Editing a minibinder against a Paracoccus sulfotransferase family protein

The target is a sulfotransferase family 2 domain-containing protein from an unclassified Paracoccus, or possibly one domain of it: MTEKIDVFIHVPKAAGSSIRSLIEANYAEDRSLPVYRPQGVGMSEALEPERTRKLKDCQVVYGHIPTVVHHFTDRPCNYFTFLRDPVERAISEYKFIKHDFPGHPAHEAFASGEVSFGDYCAATTPGEFYYSAVSKATQLLAGVDRVRECDDDMLAAAKKMLAQLGYFGFFHEFDKAIQDCAAALGWSTDGFETRNVSSVKNNDFLASEGATEAELSVLRNTLKQDIALFDFALSLREQRRQL

The starting design is a 94-residue minibinder: SELLEKLREMLEELKKIAKEFDGEQRDYSAEGISLLEMMVSIAEKDPEMSFDELMKKMGEKYNMDKQDQEVLKSQAILLAKYLAKKKKEREEKN

Co-folded model of the target and the binder:
Amino acid sequence: MTEKIDVFIHVPKAAGSSIRSLIEANYAEDRSLPVYRPQGVGMSEALEPERTRKLKDCQVVYGHIPTVVHHFTDRPCNYFTFLRDPVERAISEYKFIKHDFPGHPAHEAFASGEVSFGDYCAATTPGEFYYSAVSKATQLLAGVDRVRECDDDMLAAAKKMLAQLGYFGFFHEFDKAIQDCAAALGWSTDGFETRNVSSVKNNDFLASEGATEAELSVLRNTLKQDIALFDFALSLREQRRQL
Amino acid sequence: SELLEKLREMLEELKKIAKEFDGEQRDYSAEGISLLEMMVSIAEKDPEMSFDELMKKMGEKYNMDKQDQEVLKSQAILLAKYLAKKKKEREEKN
Repeated sequence: MTEKIDVFIHVPKAAGSSIRSLIEANYAEDRSLPVYRPQGVGMSEALEPERTRKLKDCQVVYGHIPTVVHHFTDRPCNYFTFLRDPVERAISEYKFIKHDFPGHPAHEAFASGEVSFGDYCAATTPGEFYYSAVSKATQLLAGVDRVRECDDDMLAAAKKMLAQLGYFGFFHEFDKAIQDCAAALGWSTDGFETRNVSSVKNNDFLASEGATEAELSVLRNTLKQDIALFDFALSLREQRRQL
Repeated sequence: SELLEKLREMLEELKKIAKEFDGEQRDYSAEGISLLEMMVSIAEKDPEMSFDELMKKMGEKYNMDKQDQEVLKSQAILLAKYLAKKKKEREEKN
């Protein structure tokens, strides 16, 4: 049988650092291909060189990448991901850029107020700053990235991909989801420390920013494909539990 | 060559700083390391090119439109500012 590649679609701010730690503990570095690209560098430019290099014999590929690795290899790809409430994910990303990581390329624009929370929510950030709210899970699962807007065709493609995944888990059920993911991928969780995850920090952050209900309503509209995808994922998990 | 030497210094500084990151900071610093590695690779082929010529070469090699090129240029400038700040902070502690 052809050896498959496990492929982690790392949706930002949805438990990706914990999954990366487990990957590093369960796969050899020389059998692993992390794919983290600067803005403007496409998947073809990132993966074409790897056809004759790591894609020949790696066991895992991971990064902020869409479901396209199977276009660059004849090996079967076992995609898996973690999902998070889309509004919480987007707020966490805004907070990360503005406060948590001063090395982020958009940090100064967010911290100075050049990009407001309202601009982020409405996806009206300047063109040189691609960091606005977007239905990120939808575009990645649809095999696309770098769009400011998703559409219903992308949503349909993302739902189809989600139904075919080897595994998907939920950030809000973190401890159980980590154990279920490890079981599905055949990982050891020995020595893995559970990291505390709290949505209370987002609520406190929103209050301190003076976020308005109008801005949050705009954000929900910006994220409507991800909201629909998340609801679909919850329904799909419930159906599978009853079978 | 002045540009190339600066890019190499920035790459080594970011690699050093990134050893102390965890979580999402590691993931985004990997993007910055990749950017600097790509820039160094191109600058090594013509060490006397200007920063603007380097950005144009990056756009050509990676098939970027104008908007993507401006985003990449902004990322490079902001990364350079961040690393210069971190280097200065380290030197003032010593």

The site includes a pocket-like region around target His10, Lys13, His64, Phe96 and Phe101, and a target loop running from Tyr36 to Val41. Binder helix 2 lies across both. Binder helix 3 reaches target Val41 and Glu45, while helix 4 passes target Gln39 and the loops around Pro105 and Glu128.

All structures and outcomes here are computed from a structural model, so they are plausible but unmeasured. Each variant is made from, and compared with, the best design so far, called the parent.

1. With p.Glu31Lys, in helix 2, the variant ranks far lower. Binder Glu31 rests against target Tyr36 and Arg37 and hydrogen-bonds to His64, whereas lysine keeps only the Tyr36 contact. Reversing the charge removes a hydrogen-bond acceptor and puts a positive group near a target arginine, which probably explains the drop. The starting design remains the parent.

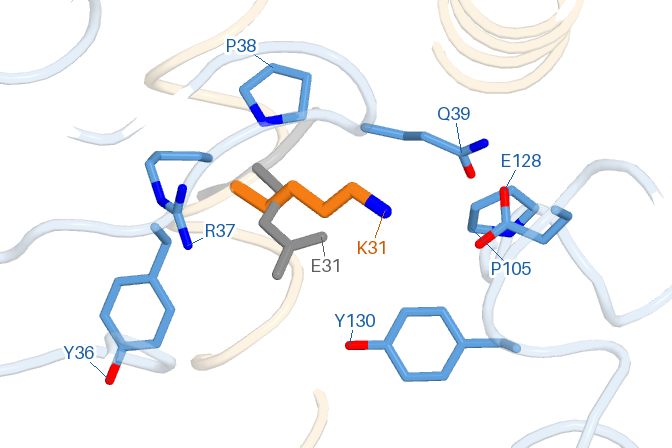
Close-up of p.Glu31Lys, with the old side chain gray, the new one orange and target residues, including Tyr36, Arg37 and Tyr130, blue. In every panel, a dashed line is a polar contact in that particular model; some don't hold up in repeat predictions, and the text doesn't count them.

2. Combining p.Glu24Tyr in helix 2 with p.Leu72Thr in helix 4 makes predicted affinity decrease sharply. In the parent, binder Glu24 lies against target Lys13 and Phe96, while binder Leu72 only grazes target Pro38 and Gln39. The variant cannot be placed reliably, so its contacts are unknown. A bulky neutral ring may suit the lysine's surroundings less than a carboxylate does, but either edit could be responsible. Neither is kept.

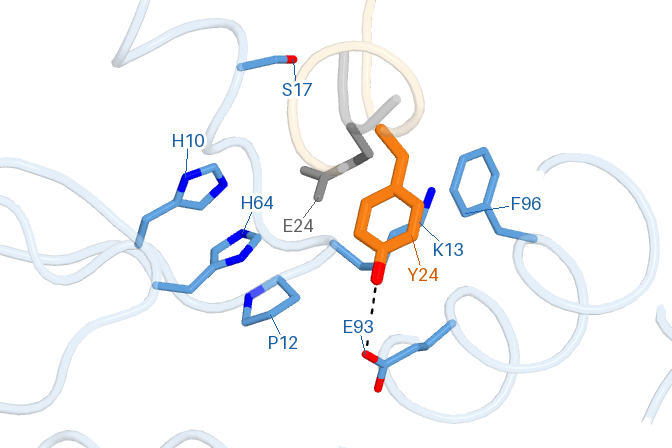
The p.Glu24Tyr edit with target His10, Lys13, His64 and Phe96.

3. The helix 2 edit p.Gln25Glu ranks higher and gives a new parent. Glutamate keeps the packing against target Phe96 and Phe101 but, lacking an amide donor, gives up the hydrogen bond to the target Asp100 backbone. Next door, binder Glu24 gains a salt bridge to target Lys13 and a hydrogen bond to its backbone. Binder Ser34 also bonds to the backbone of target Tyr36, although binder Leu78 leaves target Pro105. The benefit may therefore be indirect, coming from how the helix sits.

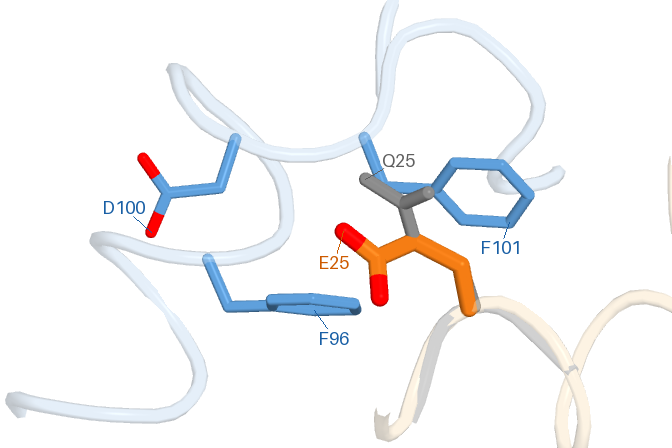
The p.Gln25Glu edit with target Phe96, Asp100 and Phe101.

4. Together, p.Phe21Leu, p.Glu31Thr and p.Val71Ala rank far lower and are dropped. No dependable arrangement of the complex emerges. In the parent, loop residue Phe21 touches target Phe101, and Val71 in helix 4 covers target Gln39, Gly127 and Glu128. The parent's Glu31 now hydrogen-bonds to target His64 and Tyr130 and pairs with Arg146. A short, neutral threonine is unlikely to sustain that network, though all three edits shrink contacting side chains.

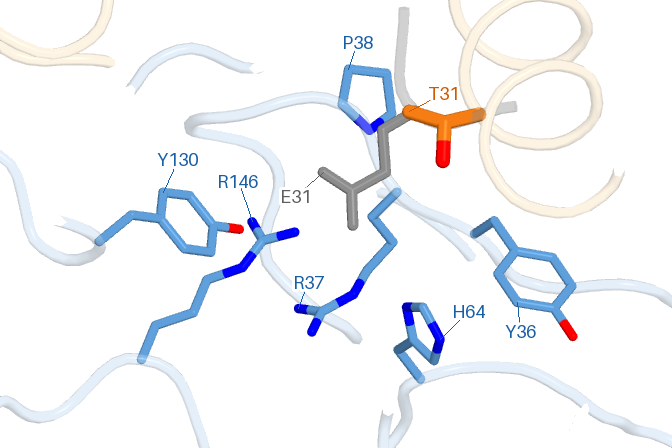
The p.Glu31Thr edit with target His64, Tyr130 and Arg146.

5. Predicted affinity decreases greatly with p.Tyr28Leu and p.Leu35Lys, both in helix 2. Binder Tyr28 normally nestles among the rings of target His64, Phe96, Phe101, His104 and Tyr130, and binder Leu35 meets target Pro38. Leucine may underfill the aromatic cluster, and lysine brings charge to a nonpolar contact. The variant's placement is too uncertain to check either idea, and the parent stays.

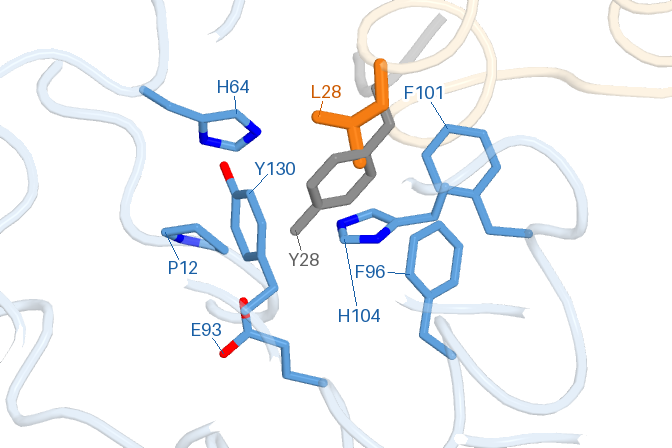
The p.Tyr28Leu edit among target His64, Phe96, Phe101, His104 and Tyr130.

6. With p.Glu25Ile and p.Tyr62His, the modelled interface deteriorates severely. Isoleucine still touches target Phe96 and Phe101, but the smaller histidine in helix 3 keeps only target Val41 and loses Glu45. Binder Glu24 and Asp27 also lose their hydrogen bonds to the target Lys13 backbone and Tyr36, respectively. The disturbance seems to spread beyond the edited positions, and both edits are discarded.

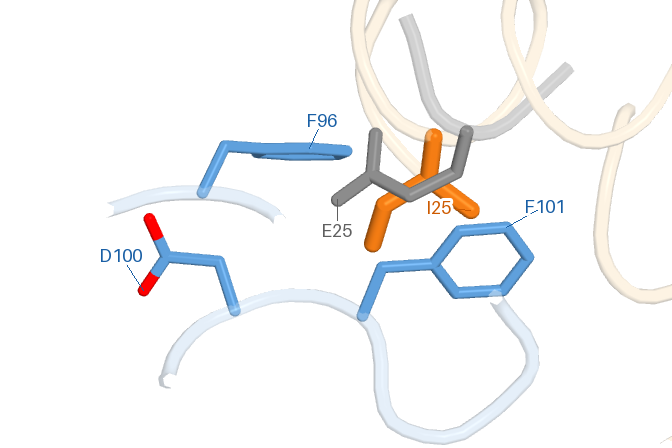
The p.Glu25Ile edit with target Phe96, Asp100 and Phe101.

7. A variant carrying p.Gly23Asp, in the loop before helix 2, and p.Tyr62Leu ranks far lower. The new aspartate hydrogen-bonds to target Ser17 and Ser18 and forms a salt bridge with Arg195, where glycine hardly made contact. However, binder Arg26 now sits near the like charge of target Arg195, binder Glu24 loses its bond to the target Lys13 backbone, and binder Leu62 misses target Glu45. The new contacts apparently fail to repay these costs, so the parent stands.

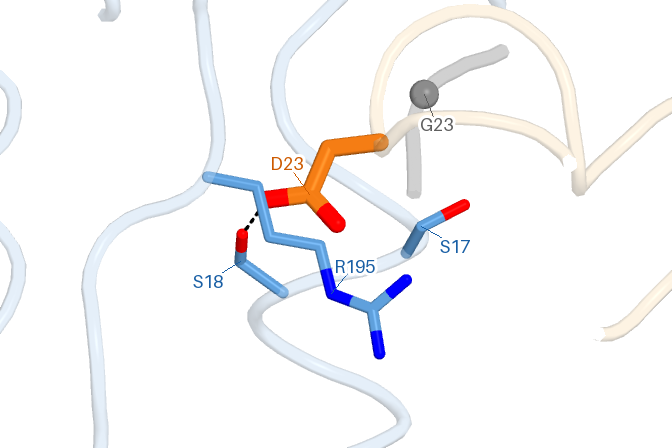
The p.Gly23Asp edit with target Ser17, Ser18 and Arg195, the old binder overlaid on the new pose.

8. Pairing p.Glu25Gln with p.Glu31Asp brings a large decrease in predicted affinity. Binder Gln25 recovers its bond to the target Asp100 backbone. Binder Asp31 bonds to the backbone of target Arg37 instead of engaging His64, Tyr130 and Arg146. Aspartate is one carbon shorter than glutamate, so reach may matter as well as charge, although this variant also undoes a helpful edit. Neither change carries forward.

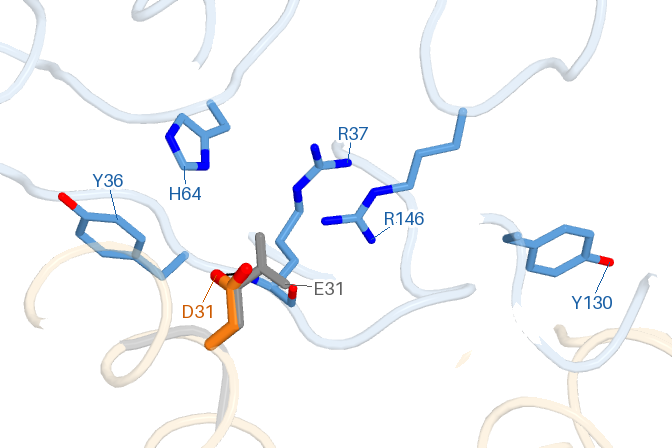
The p.Glu31Asp edit with target Arg37, His64, Tyr130 and Arg146.

9. With p.Phe21Tyr and p.Gln75Asn, the modelled interface improves, and both edits join the parent. Binder Tyr21 retains the ring contact with target Phe101. In helix 4, the shorter Asn75 keeps the hydrogen bond to target Glu128 while leaving Pro105. Elsewhere, the binder Asp22 backbone bonds to target Arg20, and binder Gln67 bonds to target Arg148 and the Gly127 backbone. These added bonds may explain the gain, which cannot be assigned to either edit.

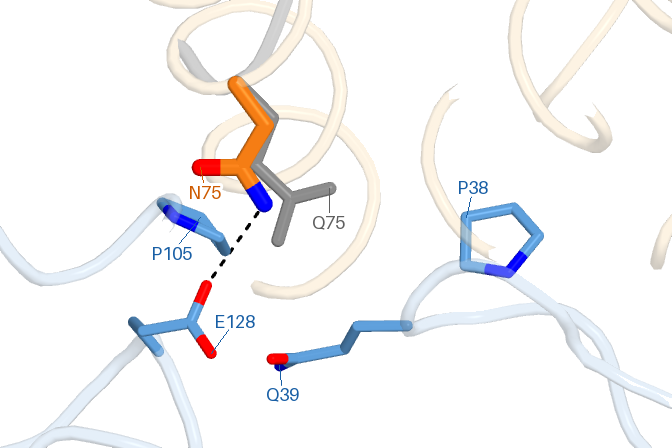
The p.Gln75Asn edit with target Gln39, Pro105 and Glu128.

10. The combination of p.Ser29Leu, p.Gly32Phe and p.Tyr82Phe ranks far lower and is set aside. In helix 2, the larger Leu29 and Phe32 reach target Phe101 and Pro105, respectively. In helix 4, Phe82 holds target Gly103 but loses Pro102. Meanwhile, binder Tyr28 parts from target Phe101 and Tyr130, suggesting that added bulk disturbs its fit.

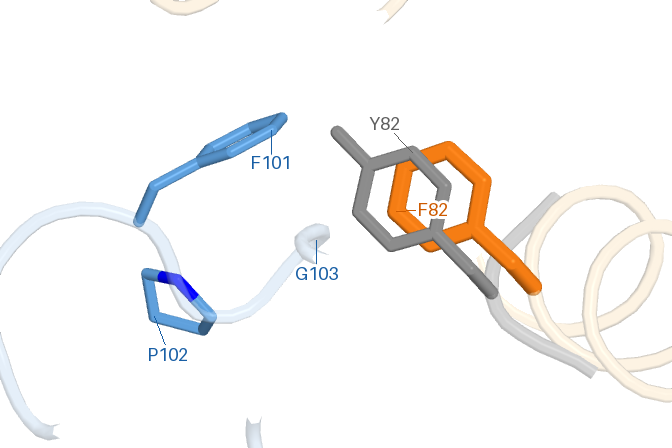
The p.Tyr82Phe edit with target Phe101, Pro102 and Gly103.

11. On its own, p.Tyr82Phe leaves predicted affinity essentially unchanged. Either ring lies against target Pro102 and Gly103, so the hydroxyl appears dispensable. This points toward the helix 2 edits as the source of the previous drop. The parent retains tyrosine.

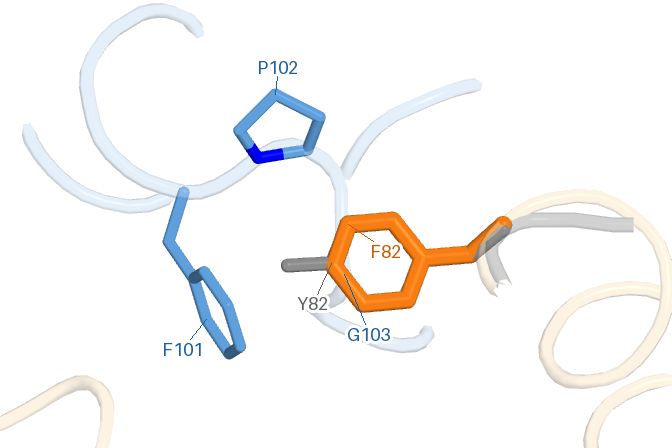
The p.Tyr82Phe edit beside target Phe101, Pro102 and Gly103.

12. Predicted affinity decreases with p.Ser29Leu, p.Lys45Glu and p.Leu72Val. Binder position 45 has no lasting target contact with either charge, and the shorter Val72 loses leucine's packing on target Pro38. Binder Leu29 again meets target Phe101, while binder Tyr28 loses both that ring and a hydrogen bond to target Glu93. The two binder neighbours may be competing for space. None of the edits is retained.

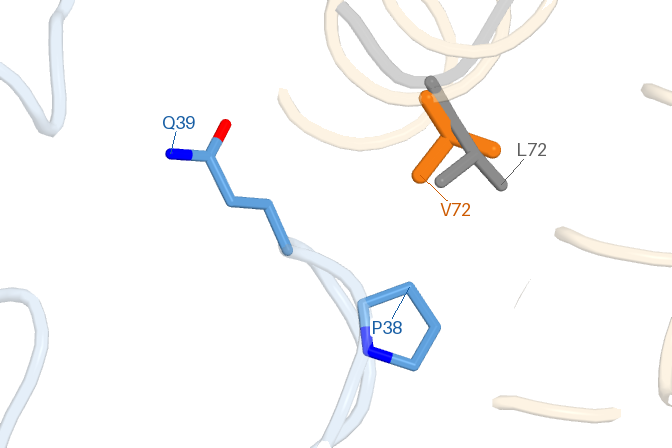
The p.Leu72Val edit with target Pro38 and Gln39.

13. When p.Ser29Leu accompanies p.Tyr82Phe, the variant ranks lower, leaving the parent in place. Binder Phe82 preserves tyrosine's contacts, and binder Leu29 leans on target Phe101. Binder Asp27 loses packing against target His10 and Arg20, and binder Tyr28 again loses its bond to target Glu93. Because p.Tyr82Phe is neutral alone, the leucine is the likelier cause.

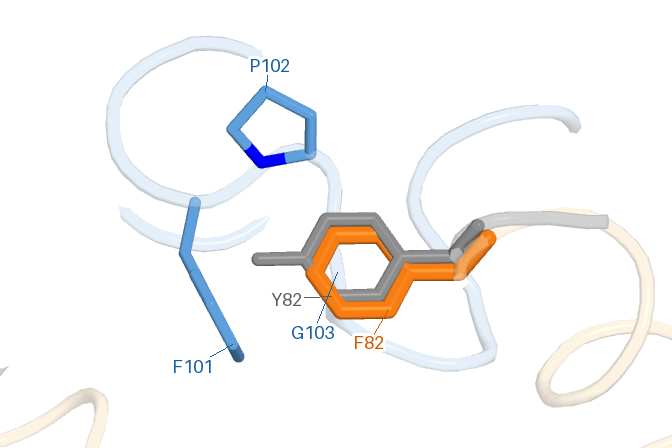
The p.Tyr82Phe edit near target Phe101, Pro102 and Gly103.

14. With p.Ser29Leu alone, the modelled interface deteriorates, and serine stays. Leucine packs against target Phe101, which serine only brushes, but binder Tyr21 loses that ring and binder Tyr28 loses its bond to target Glu93. This isolates the edit's cost and suggests that a new hydrophobic contact can displace more useful ones. The steeper fall in variant 10 may reflect further crowding by p.Gly32Phe.

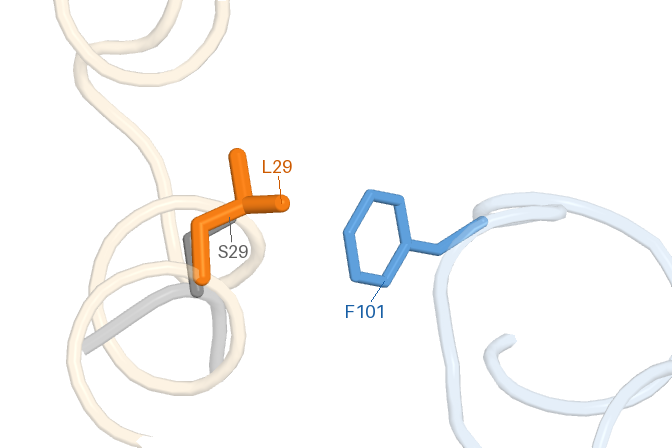
The p.Ser29Leu edit with target Phe101.

15. Predicted affinity increases with p.Ser34Ala, p.Met64Leu and p.Tyr82Phe, and all three enter the parent. Binder Ala34, in helix 2, gives up serine's hydrogen bond to the target Tyr36 backbone. Leu64, in the loop before helix 4, touches target Gly40 and Val41, where the parent's methionine meets only Gly40. Binder Glu24 gains a hydrogen bond to target His10, and binder Leu72 reaches target Gln39. Given variant 11, the gain probably involves position 34, position 64 or both, perhaps through a closer fit along the target loop.

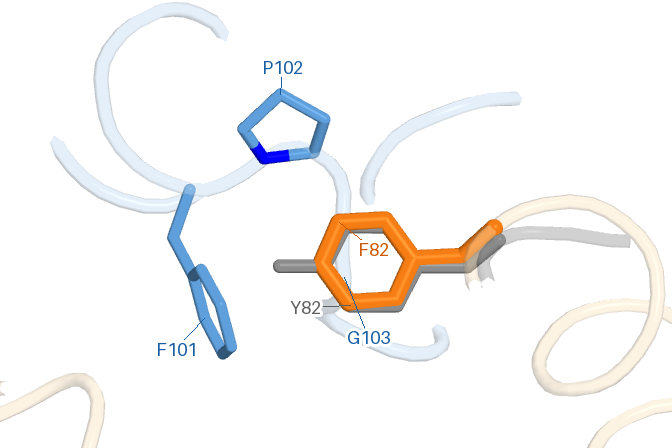
The p.Tyr82Phe edit alongside target Phe101, Pro102 and Gly103.

16. Introducing p.Gly23Leu, p.Glu24Asp and p.Ala34Ser yields a variant that ranks far lower and is not kept. Its position on the target is unresolved. In the parent, the Gly23 backbone bonds to target Arg20, and Glu24 bonds to target His10 and the Lys13 backbone. Leucine may restrict the loop and aspartate may fall short of these partners, but neither effect can be separated from the return to serine.

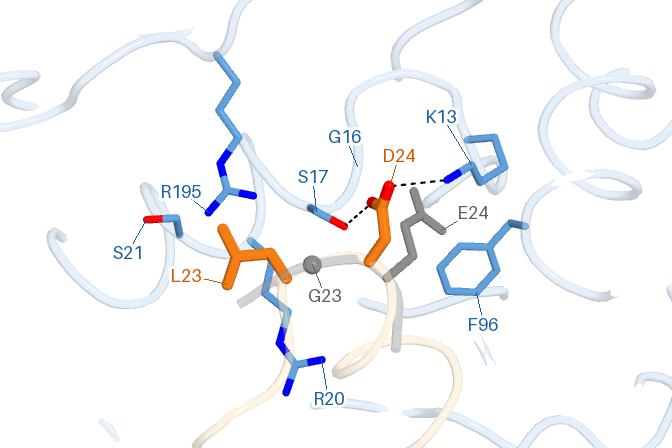
The p.Glu24Asp and p.Gly23Leu edits with target Lys13, Ser17, Arg20 and Phe96.

17. With p.Asp22Met, p.Glu24Gln and p.Arg26Lys, predicted affinity decreases steeply, and the parent remains. The model offers no trustworthy contacts for this variant. In the parent, Arg26 and the Asp22 backbone both meet target Arg20, and binder Arg26 forms a salt bridge with the target's own Glu24. Removing two negative charges near target Lys13 and Arg20 is a plausible cause, though no single edit is isolated.

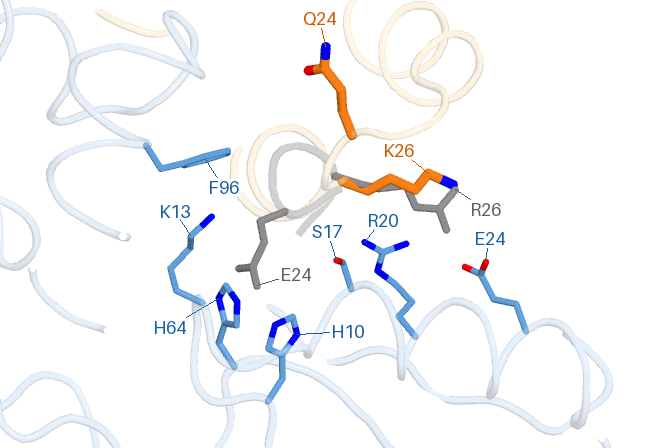
The p.Glu24Gln and p.Arg26Lys edits with target His10, Lys13, Arg20 and Glu24, the variant overlaid on the earlier design's pose.

18. The single edit p.Leu35Tyr makes the modelled interface deteriorate greatly and is rejected. Tyrosine still touches target Pro38, but binder Leu72 no longer does. Farther away, binder Glu24 loses its hydrogen bonds to target His10 and the Lys13 backbone, while gaining a salt bridge to that lysine. The larger side chain may shift how helix 2 sits.

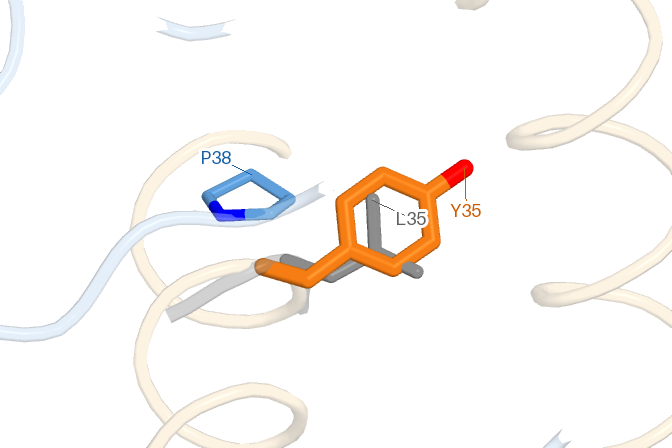
The p.Leu35Tyr edit with target Pro38.

The best design overall is variant 15, which ranks far higher than the start and has a confidently predicted interface. It carries p.Phe21Tyr, p.Gln25Glu, p.Ser34Ala, p.Met64Leu, p.Gln75Asn and p.Tyr82Phe.

Its sequence is: SELLEKLREMLEELKKIAKEYDGEERDYSAEGIALLEMMVSIAEKDPEMSFDELMKKMGEKYNLDKQDQEVLKSNAILLAKFLAKKKKEREEKN

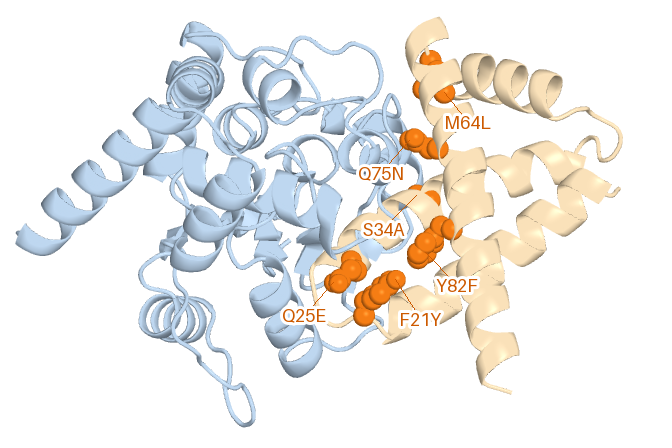
The whole final complex, with the target pale blue, the binder pale orange and side chains that differ from the start as orange spheres.

Against this target, the predictions favor an interface carried by binder helix 2. They favor long acidic side chains at binder position 24, facing target His10 and Lys13, and at 31, facing target His64, Tyr130 and Arg146. Glutamate is preferred to glutamine at binder position 25. Binder Asp27 pairs with target Arg20, binder Tyr28 fills the aromatic cluster and bonds to target Glu93, and binder Leu35 suits target Pro38. The evidence for positions 24 and 28 comes from contacts and combined edits, and that for 27 from contacts alone.

Around this core, the favored binder has aromatic rings at 21, 62 and 82, alanine at 34, leucine at 64 and asparagine at 75, although their separate contributions are mostly unresolved. The predictions disfavor lysine at binder position 31, leucine at 29 and tyrosine at 35 and, less directly, shortening or neutralizing the glutamates at 24 and 31. Extra contacts appear to offer little when they unsettle the existing bonds of helix 2.